The target was a DUF924 domain-containing protein, possibly only one domain of it. The site was a mostly helical surface of aliphatic and aromatic side chains, bordered by loops and charged residues.

Target sequence: MPLAEILLLDQFTRNIFRGQPRAFAGDARALALAQGLVASGADRALTTIERWFAYLPFEHAESLALQDESVRLFGALAAEDGRLADALDYAERHRDVIRRFGRFPHRNAVLGRTSTAAEQEYLAQPGAGF

Starting nanobody: QVQLQESGGGLVQAGGSLRLSCAASGRTDDIIFMGWFRQAPGKEREFVAAIFAFTGGRKYVDSVKGRFTISRDNSKNTVYLEMNSLKPEDTAVYYCGALVFELLGDHHSEAYDYWGQGTQVTVSS

Here is the predicted structure of the unmutated complex.
């Protein structure tokens, strides 16, 4: 049940280990499962709400190519279900950050990554980190 | 909002059985996923078992497969964990967890996790 494992790896792990690098340890596996669902078309058997969760690993990826896929997937989702219109906006905001920095600066402290001057300016703004 | 209340913990000898219950109240139609997690002294909280609201699919951690069964009472929004062949290493506080998807109006949506206060399971050797 790929959706079940995606939820555990992408949602519960983040919540249980918040503030620790381990919060992100399941991201690669969750992404592989999500890619499999999309590639096989099995995601199309899910409800729009289930697809919202299934696509989050793309939105969480520190890769511009995967962010492009995220925007495509959430765009289709928002078009199918107007209740989820904000999903496209959040996907585009995530992609803008990756396009600008190649990574999510709000994760730097937790992951022990030194922020650049540009990232520090970004982090100082209201709403940084979404 | 969703509130979760666990019950059914206790002291049992190795090889014994217990049944845990988790009753959900509030906006229970928004629950996507309910499950059990456990935390032994000095250890981090870990996944045990879960059930999906839409598909009824179940997932178990490998160490409990064949011994634990998760089920749901559809009419009461209650999830059960039937624990058989209990071992001392199953000793932990067991938490019920739920993932909820909330539509916050005006095209705003968010996912939330909710947790019970936990119930102690102690398995004596």
């Amino acid at each position: 049940m790929p959706l079940a494992e995606i939820l555990l790896l992408d949602q519960f792990t983040r919540n249980i280990f918040r503030g620790q690098p381990r919060a992100f340890a399941g991201d690669a596996r969750a992404l592989a499962l999500a890619q499999g669902l999309v590639a096989s078309g099995a995601d199309r058997a899910l409800t729009t709400i289930e697809r919202w969760f299934a696509y989050l690993p793309f939105e969480h990826a520190e890769s511009l190519a995967l962010q492009d896929e995220s925007v495509r997937l959430f765009g289709a989702l928002a078009a199918e279900d107007g209740r989820l219109a904000d999903a496209l906006d959040y996907a585009e905001r995530h992609r803008d950050v990756i396009r600008r920095f190649g990574r999510f600066p709000h994760r730097n402290a937790v992951l022990g990554r030194t922020s650049t001057a540009a990232e520090q300016e970004y982090l100082a703004q209201p709403g940084a980190g979404f | 909002q969703v509130q979760l209340q666990e019950s059914g913990g206790g002291l049992v000898q190795a090889g014994g059985s217990l049944r845990l219950s988790c009753a959900a109240s509030g906006r229970t139609d928004d629950i996507i996923f309910m499950g059990w997690f456990r935390q032994a002294p000095g250890k981090e909280r870990e996944f045990v078992a879960a059930i999906f609201a839409f598909t009824g699919g179940r997932k178990y951690v490998d160490s409990v497969k064949g011994r634990f069964t998760i089920s749901r009472d559809n009419s009461k929004n209650t999830v059960y964990l039937e624990m058989n062949s209990l071992k001392p290493e199953d000793t932990a506080v067991y938490y019920c967890g739920a993932l909820v998807f909330e539509l916050l109006g005006d095209h705003h949506s968010e996912a939330y996790d909710y947790w019970g206060q936990g119930t102690q399971v102690t398995v004596s050797s």

Structures and binding outcomes alike were computed, with nothing measured at the bench. Numbering is sequential along each chain, rather than by antibody convention. Each trial made one substitution in the reference, the best binder so far.

## Trial 1: position 113

D to I at position 113 yielded a binder predicted to grip the target far more firmly than the starting design. The CDR3 aspartate had hydrogen-bonded to target N15. Isoleucine still touched N15 and also reached target Q11 and F12, while binder W115 picked up a hydrogen bond to N15. A nonpolar side chain probably suited the neighborhood of F12 better than a charge. This became the reference.

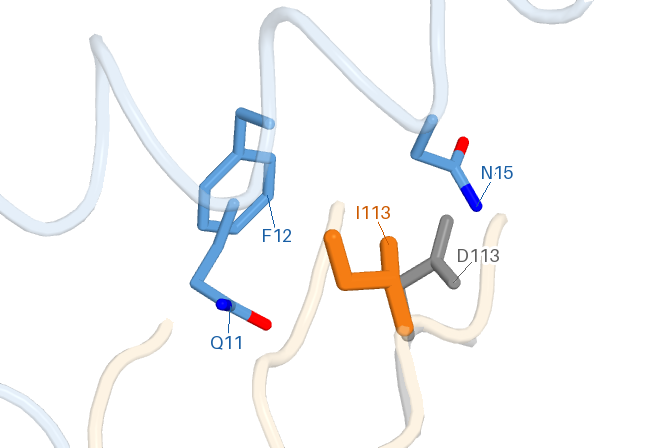
D (gray) to I (orange) at position 113, with target Q11, F12 and N15 in blue. The close-ups each come from a single predicted structure, whose polar contacts are dashed; the text goes by what most predictions agree on, which may be fewer bonds.

## Trial 2: position 103

Next came L to I at position 103, which raised predicted affinity greatly over the reference. Both isomers lay against target R83 from CDR3, and the salt bridge between binder E44 and target R22 disappeared. These contacts did not explain the gain. The substitution was carried forward.

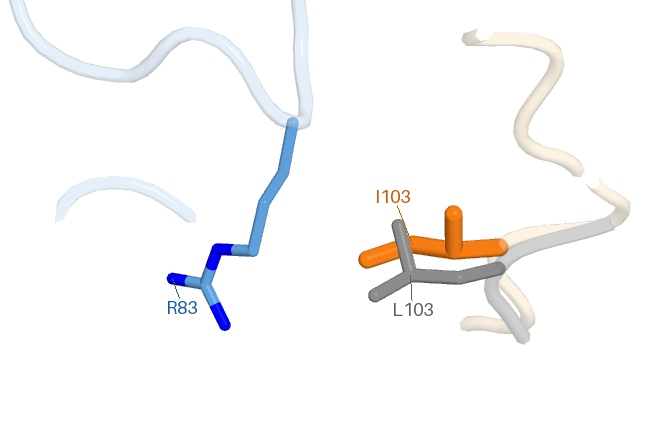
L to I at position 103, beside target R83.

## Trial 3: position 111

With A to P at position 111, modelled binding suffered badly. Proline kept this CDR3 alanine's contacts with target W52 and F53 and added Q11. Its ring restricts the backbone and removes the amide hydrogen, so strain or crowding may have outweighed the added contact. Alanine stayed.

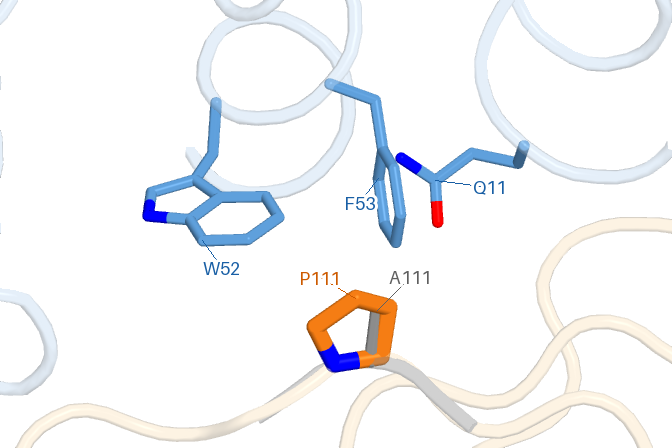
A to P at position 111, with target Q11, W52 and F53.

## Trial 4: position 106

D to G at position 106 rendered the binder neither more nor less potent in predicted binding. Neither residue made steady contact with the target from this CDR3 position, and a hydrogen bond from binder H108 to target D86 was lost without evident cost. The reference stood.

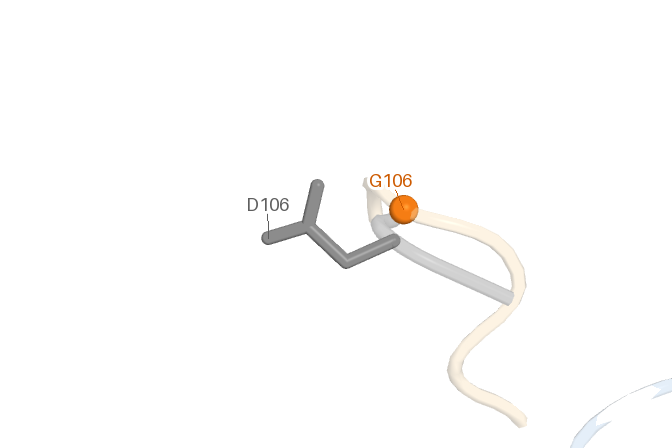
D to G at position 106, with no target residue near enough to draw.

## Trial 5: position 101

F to D at position 101 was predicted to make a far looser binder. The CDR3 phenylalanine had nestled among target I49, W52, F53 and L84, whereas aspartate reached only I49. Losing that packing and placing a carboxylate in hydrophobic surroundings probably both hurt. The substitution was dropped.

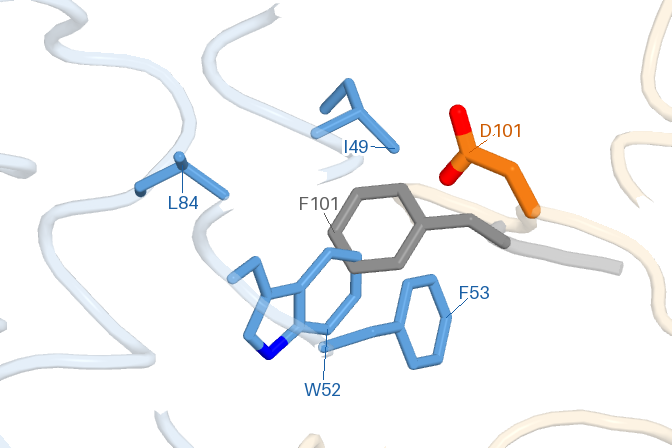
F to D at position 101, with target I49, W52, F53 and L84.

## Trial 6: position 54

F to R at position 54, set against the reference, gave the variant the advantage in computed binding. The CDR2 phenylalanine had rested against target E50. Arginine kept that contact, formed a salt bridge with E50 and reached target T47. Charge pairing plausibly outweighed the contacts lost between binder I32 and target F53 and between binder H108 and target D86. This became the reference.

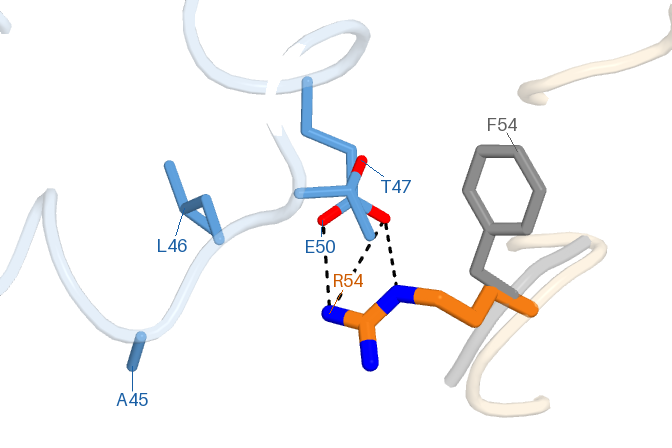
F to R at position 54, with target A45, L46, T47 and E50.

## Trial 7: position 109

S to H at position 109 yielded a binder expected to hold on about as firmly as the reference. The CDR3 serine had hydrogen-bonded to target D86 through both backbone and side chain. Histidine instead leaned on target W52, L84, D86 and A87, and binder H108 regained its bond to D86. The trade appeared even, and serine stayed.

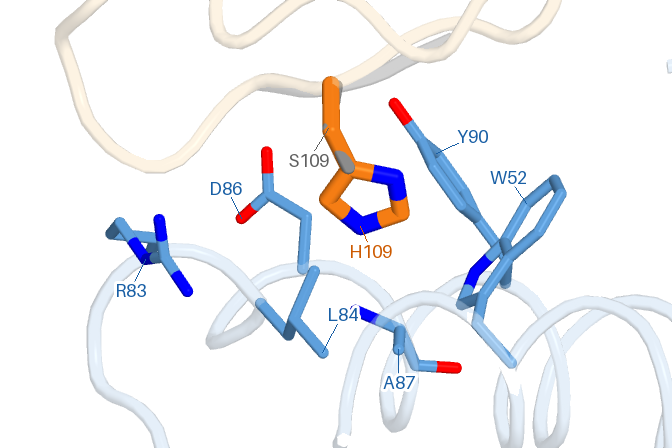
S to H at position 109, among target residues including W52, L84, D86 and A87.

## Trial 8: position 99

After L to Y at position 99, predicted affinity was sharply lowered. Leucine, near the start of CDR3, had fitted among target L7, Q11, F12 and F53. The larger, more polar tyrosine may not have fitted there, but the variant could not be placed reliably on the target, leaving that explanation a guess. Leucine was retained.

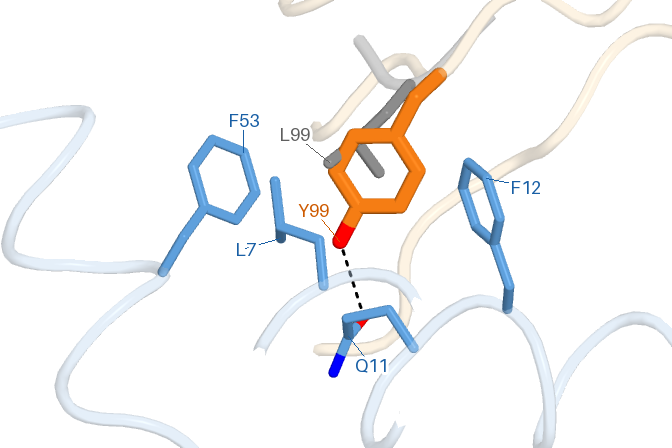
The site of L to Y at position 99, with target L7, Q11, F12 and F53.

## Trial 9: position 52

As for F to L at position 52, modelled binding was essentially unaffected. The CDR2 ring had covered target M1, L3, A4 and L7, while leucine touched only L3 and A4. New contacts from binder I32 to target F53 and binder K59 to target E5 may have compensated. The reference was unchanged.

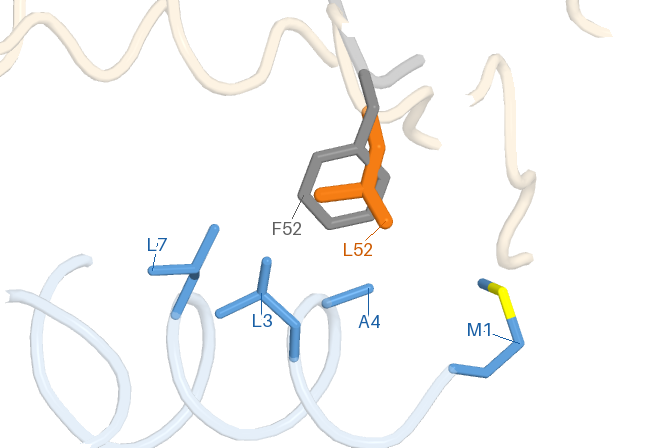
F to L at position 52, with target M1, L3, A4 and L7.

## Trial 10: position 101

F to Y at position 101 rendered the binder less potent in predicted binding. Tyrosine kept contact with target I49, W52 and F53 but lost L84, and binder A111 came away from target W52. The hydroxyl may have kept the ring from seating as well in this nonpolar patch. Phenylalanine stayed.

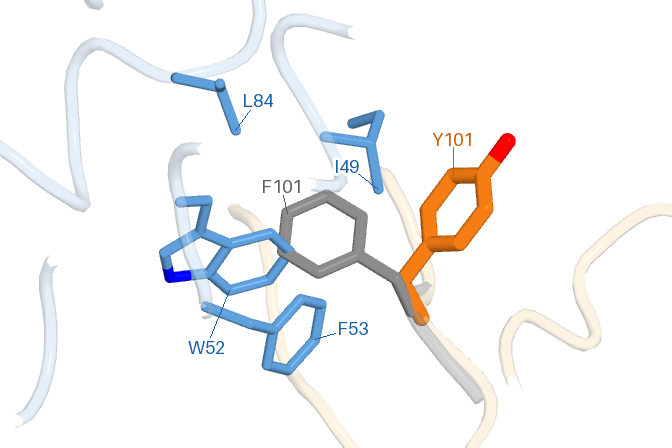
F to Y at position 101, with target I49, W52, F53 and L84.

## Trial 11: position 101

V in place of F at position 101 made a looser binder than the reference, according to the prediction. Valine also touched target I49, W52 and F53 without reaching L84. Binder A111 again lost target W52, and binder S109 lost its backbone hydrogen bond to target D86. Hydrophobicity without the ring's reach seemed insufficient, and valine was set aside.

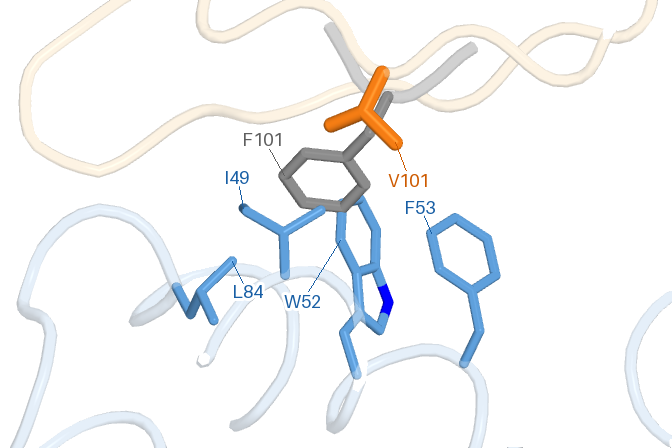
F to V at position 101, with target I49, W52, F53 and L84.

## Trial 12: position 107

H to Y at position 107 against the reference was roughly a tie in computed binding. The CDR3 histidine had touched target A85, and tyrosine added the loop residue G82. Extra contact at this edge of the site apparently counted for little, and histidine remained.

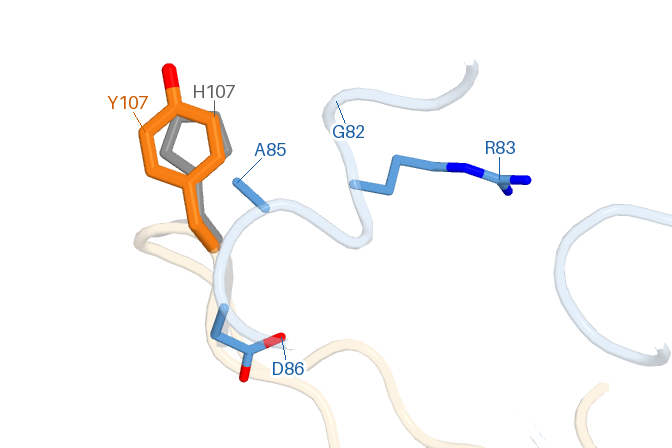
H to Y at position 107, with target G82, R83, A85 and D86.

## Trial 13: position 32

I to V at position 32 gave a binder predicted to grip about as firmly as the reference. This CDR1 side chain exchanged target I49 for F53, and one hydrophobic contact presumably stood in for the other. The substitution was not kept.

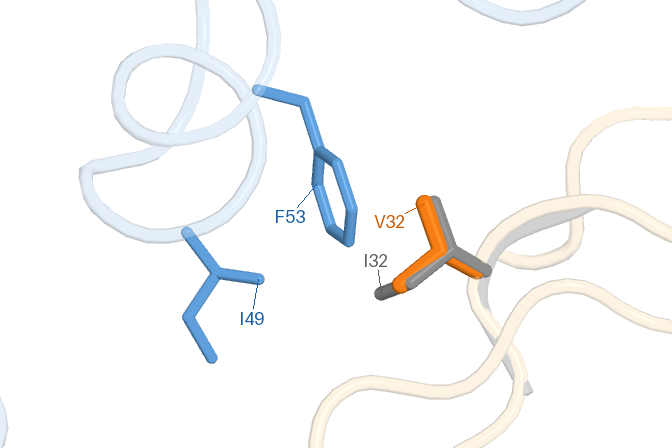
I to V at position 32, with target I49 and F53.

## Trial 14: position 111

With A to D at position 111, predicted affinity fell far below that of the reference. Alanine had sat against target W52 and F53, but aspartate found no steady contact. The binder shifted on the target, and its S109 lost the backbone bond to target D86. A charge was probably unwelcome beside those rings; together with proline, this suggested a need for something small and nonpolar. Alanine was retained.

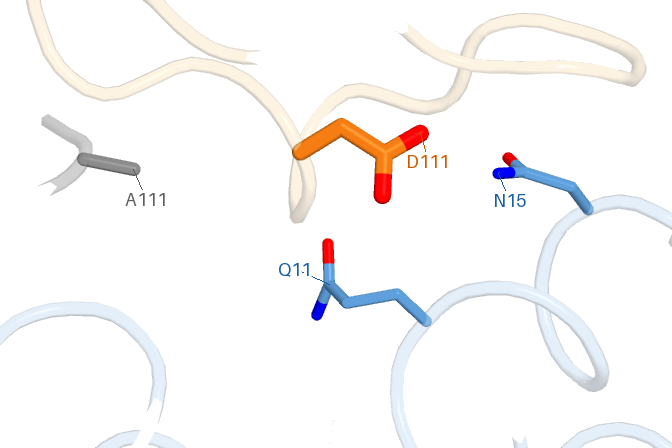
A to D at position 111, with the old binder overlaid on the new pose, near target Q11 and N15.

## Trial 15: position 58

In the case of R to F at position 58, computed binding was about the same. The CDR2 arginine had only grazed target M1, and phenylalanine made no lasting contact, so there was probably little to lose. The reference stood.

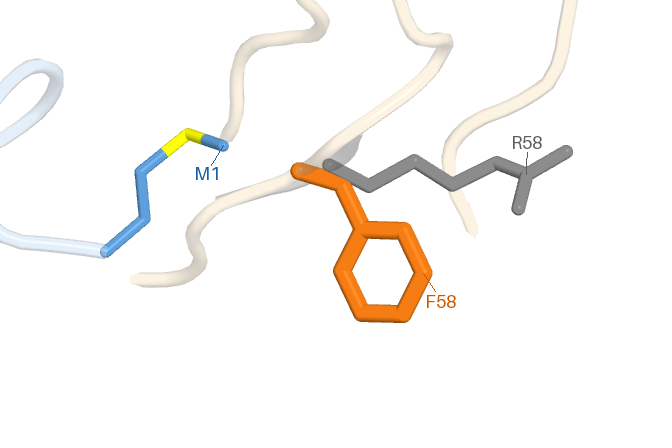
R to F at position 58, near target M1.

## Trial 16: position 52

F to M at position 52 left predicted binding potency much as it was. Methionine preserved the contacts with target L3, A4 and L7, losing M1, while binder K59 moved from target A4 to E5. As with leucine, a nonpolar chain seemed able to replace the ring. Phenylalanine remained.

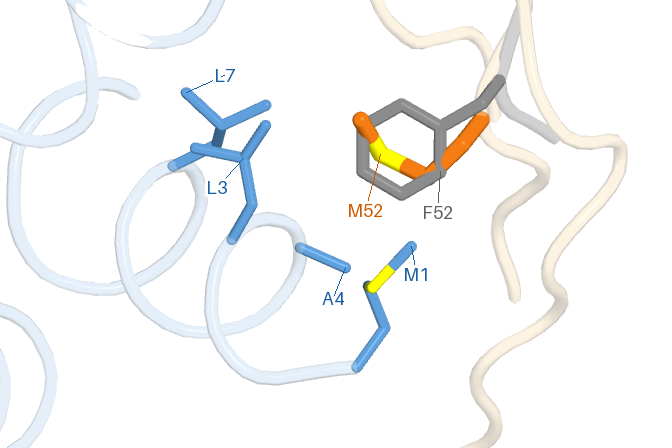
F to M at position 52, with target M1, L3, A4 and L7.

## The resulting design

The best design combined D to I at position 113, L to I at position 103 and F to R at position 54. It was predicted to bind far better than the start, with a confidently modelled interface.

Final sequence: QVQLQESGGGLVQAGGSLRLSCAASGRTDDIIFMGWFRQAPGKEREFVAAIFARTGGRKYVDSVKGRFTISRDNSKNTVYLEMNSLKPEDTAVYYCGALVFEILGDHHSEAYIYWGQGTQVTVSS

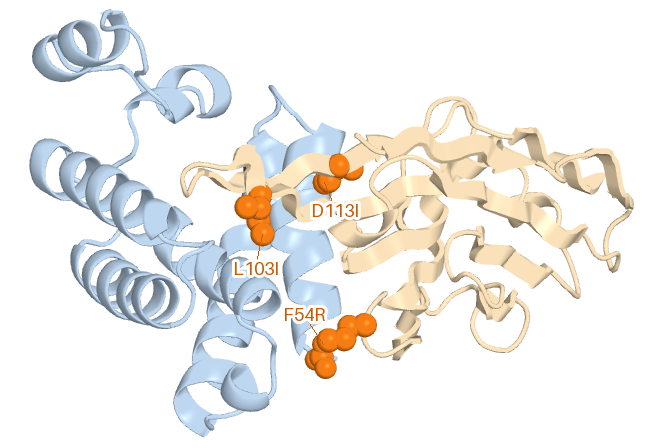
The final complex, with the target pale blue, the binder pale orange and the substituted side chains as orange spheres.

The predictions favored a hydrophobic CDR3 core on the binder: L99 against target L7, F12 and F53, F101 spanning target I49, W52, F53 and L84, a small A111 beside target W52 and F53, and isoleucine rather than aspartate at 113. Binder F33, F37, F47 and W115 also covered the target's first helix, though they were never varied. Around that core, the predictions preferred arginine at 54 opposite target E50 and, for unclear reasons, isoleucine at 103.

Binder positions 32, 52, 58, 106, 107 and 109 tolerated the substitutions tried without clear gain. The predictions argued against aspartate at 101, 111 or 113, tyrosine at 99 or 101, the shorter valine at 101, and proline at 111.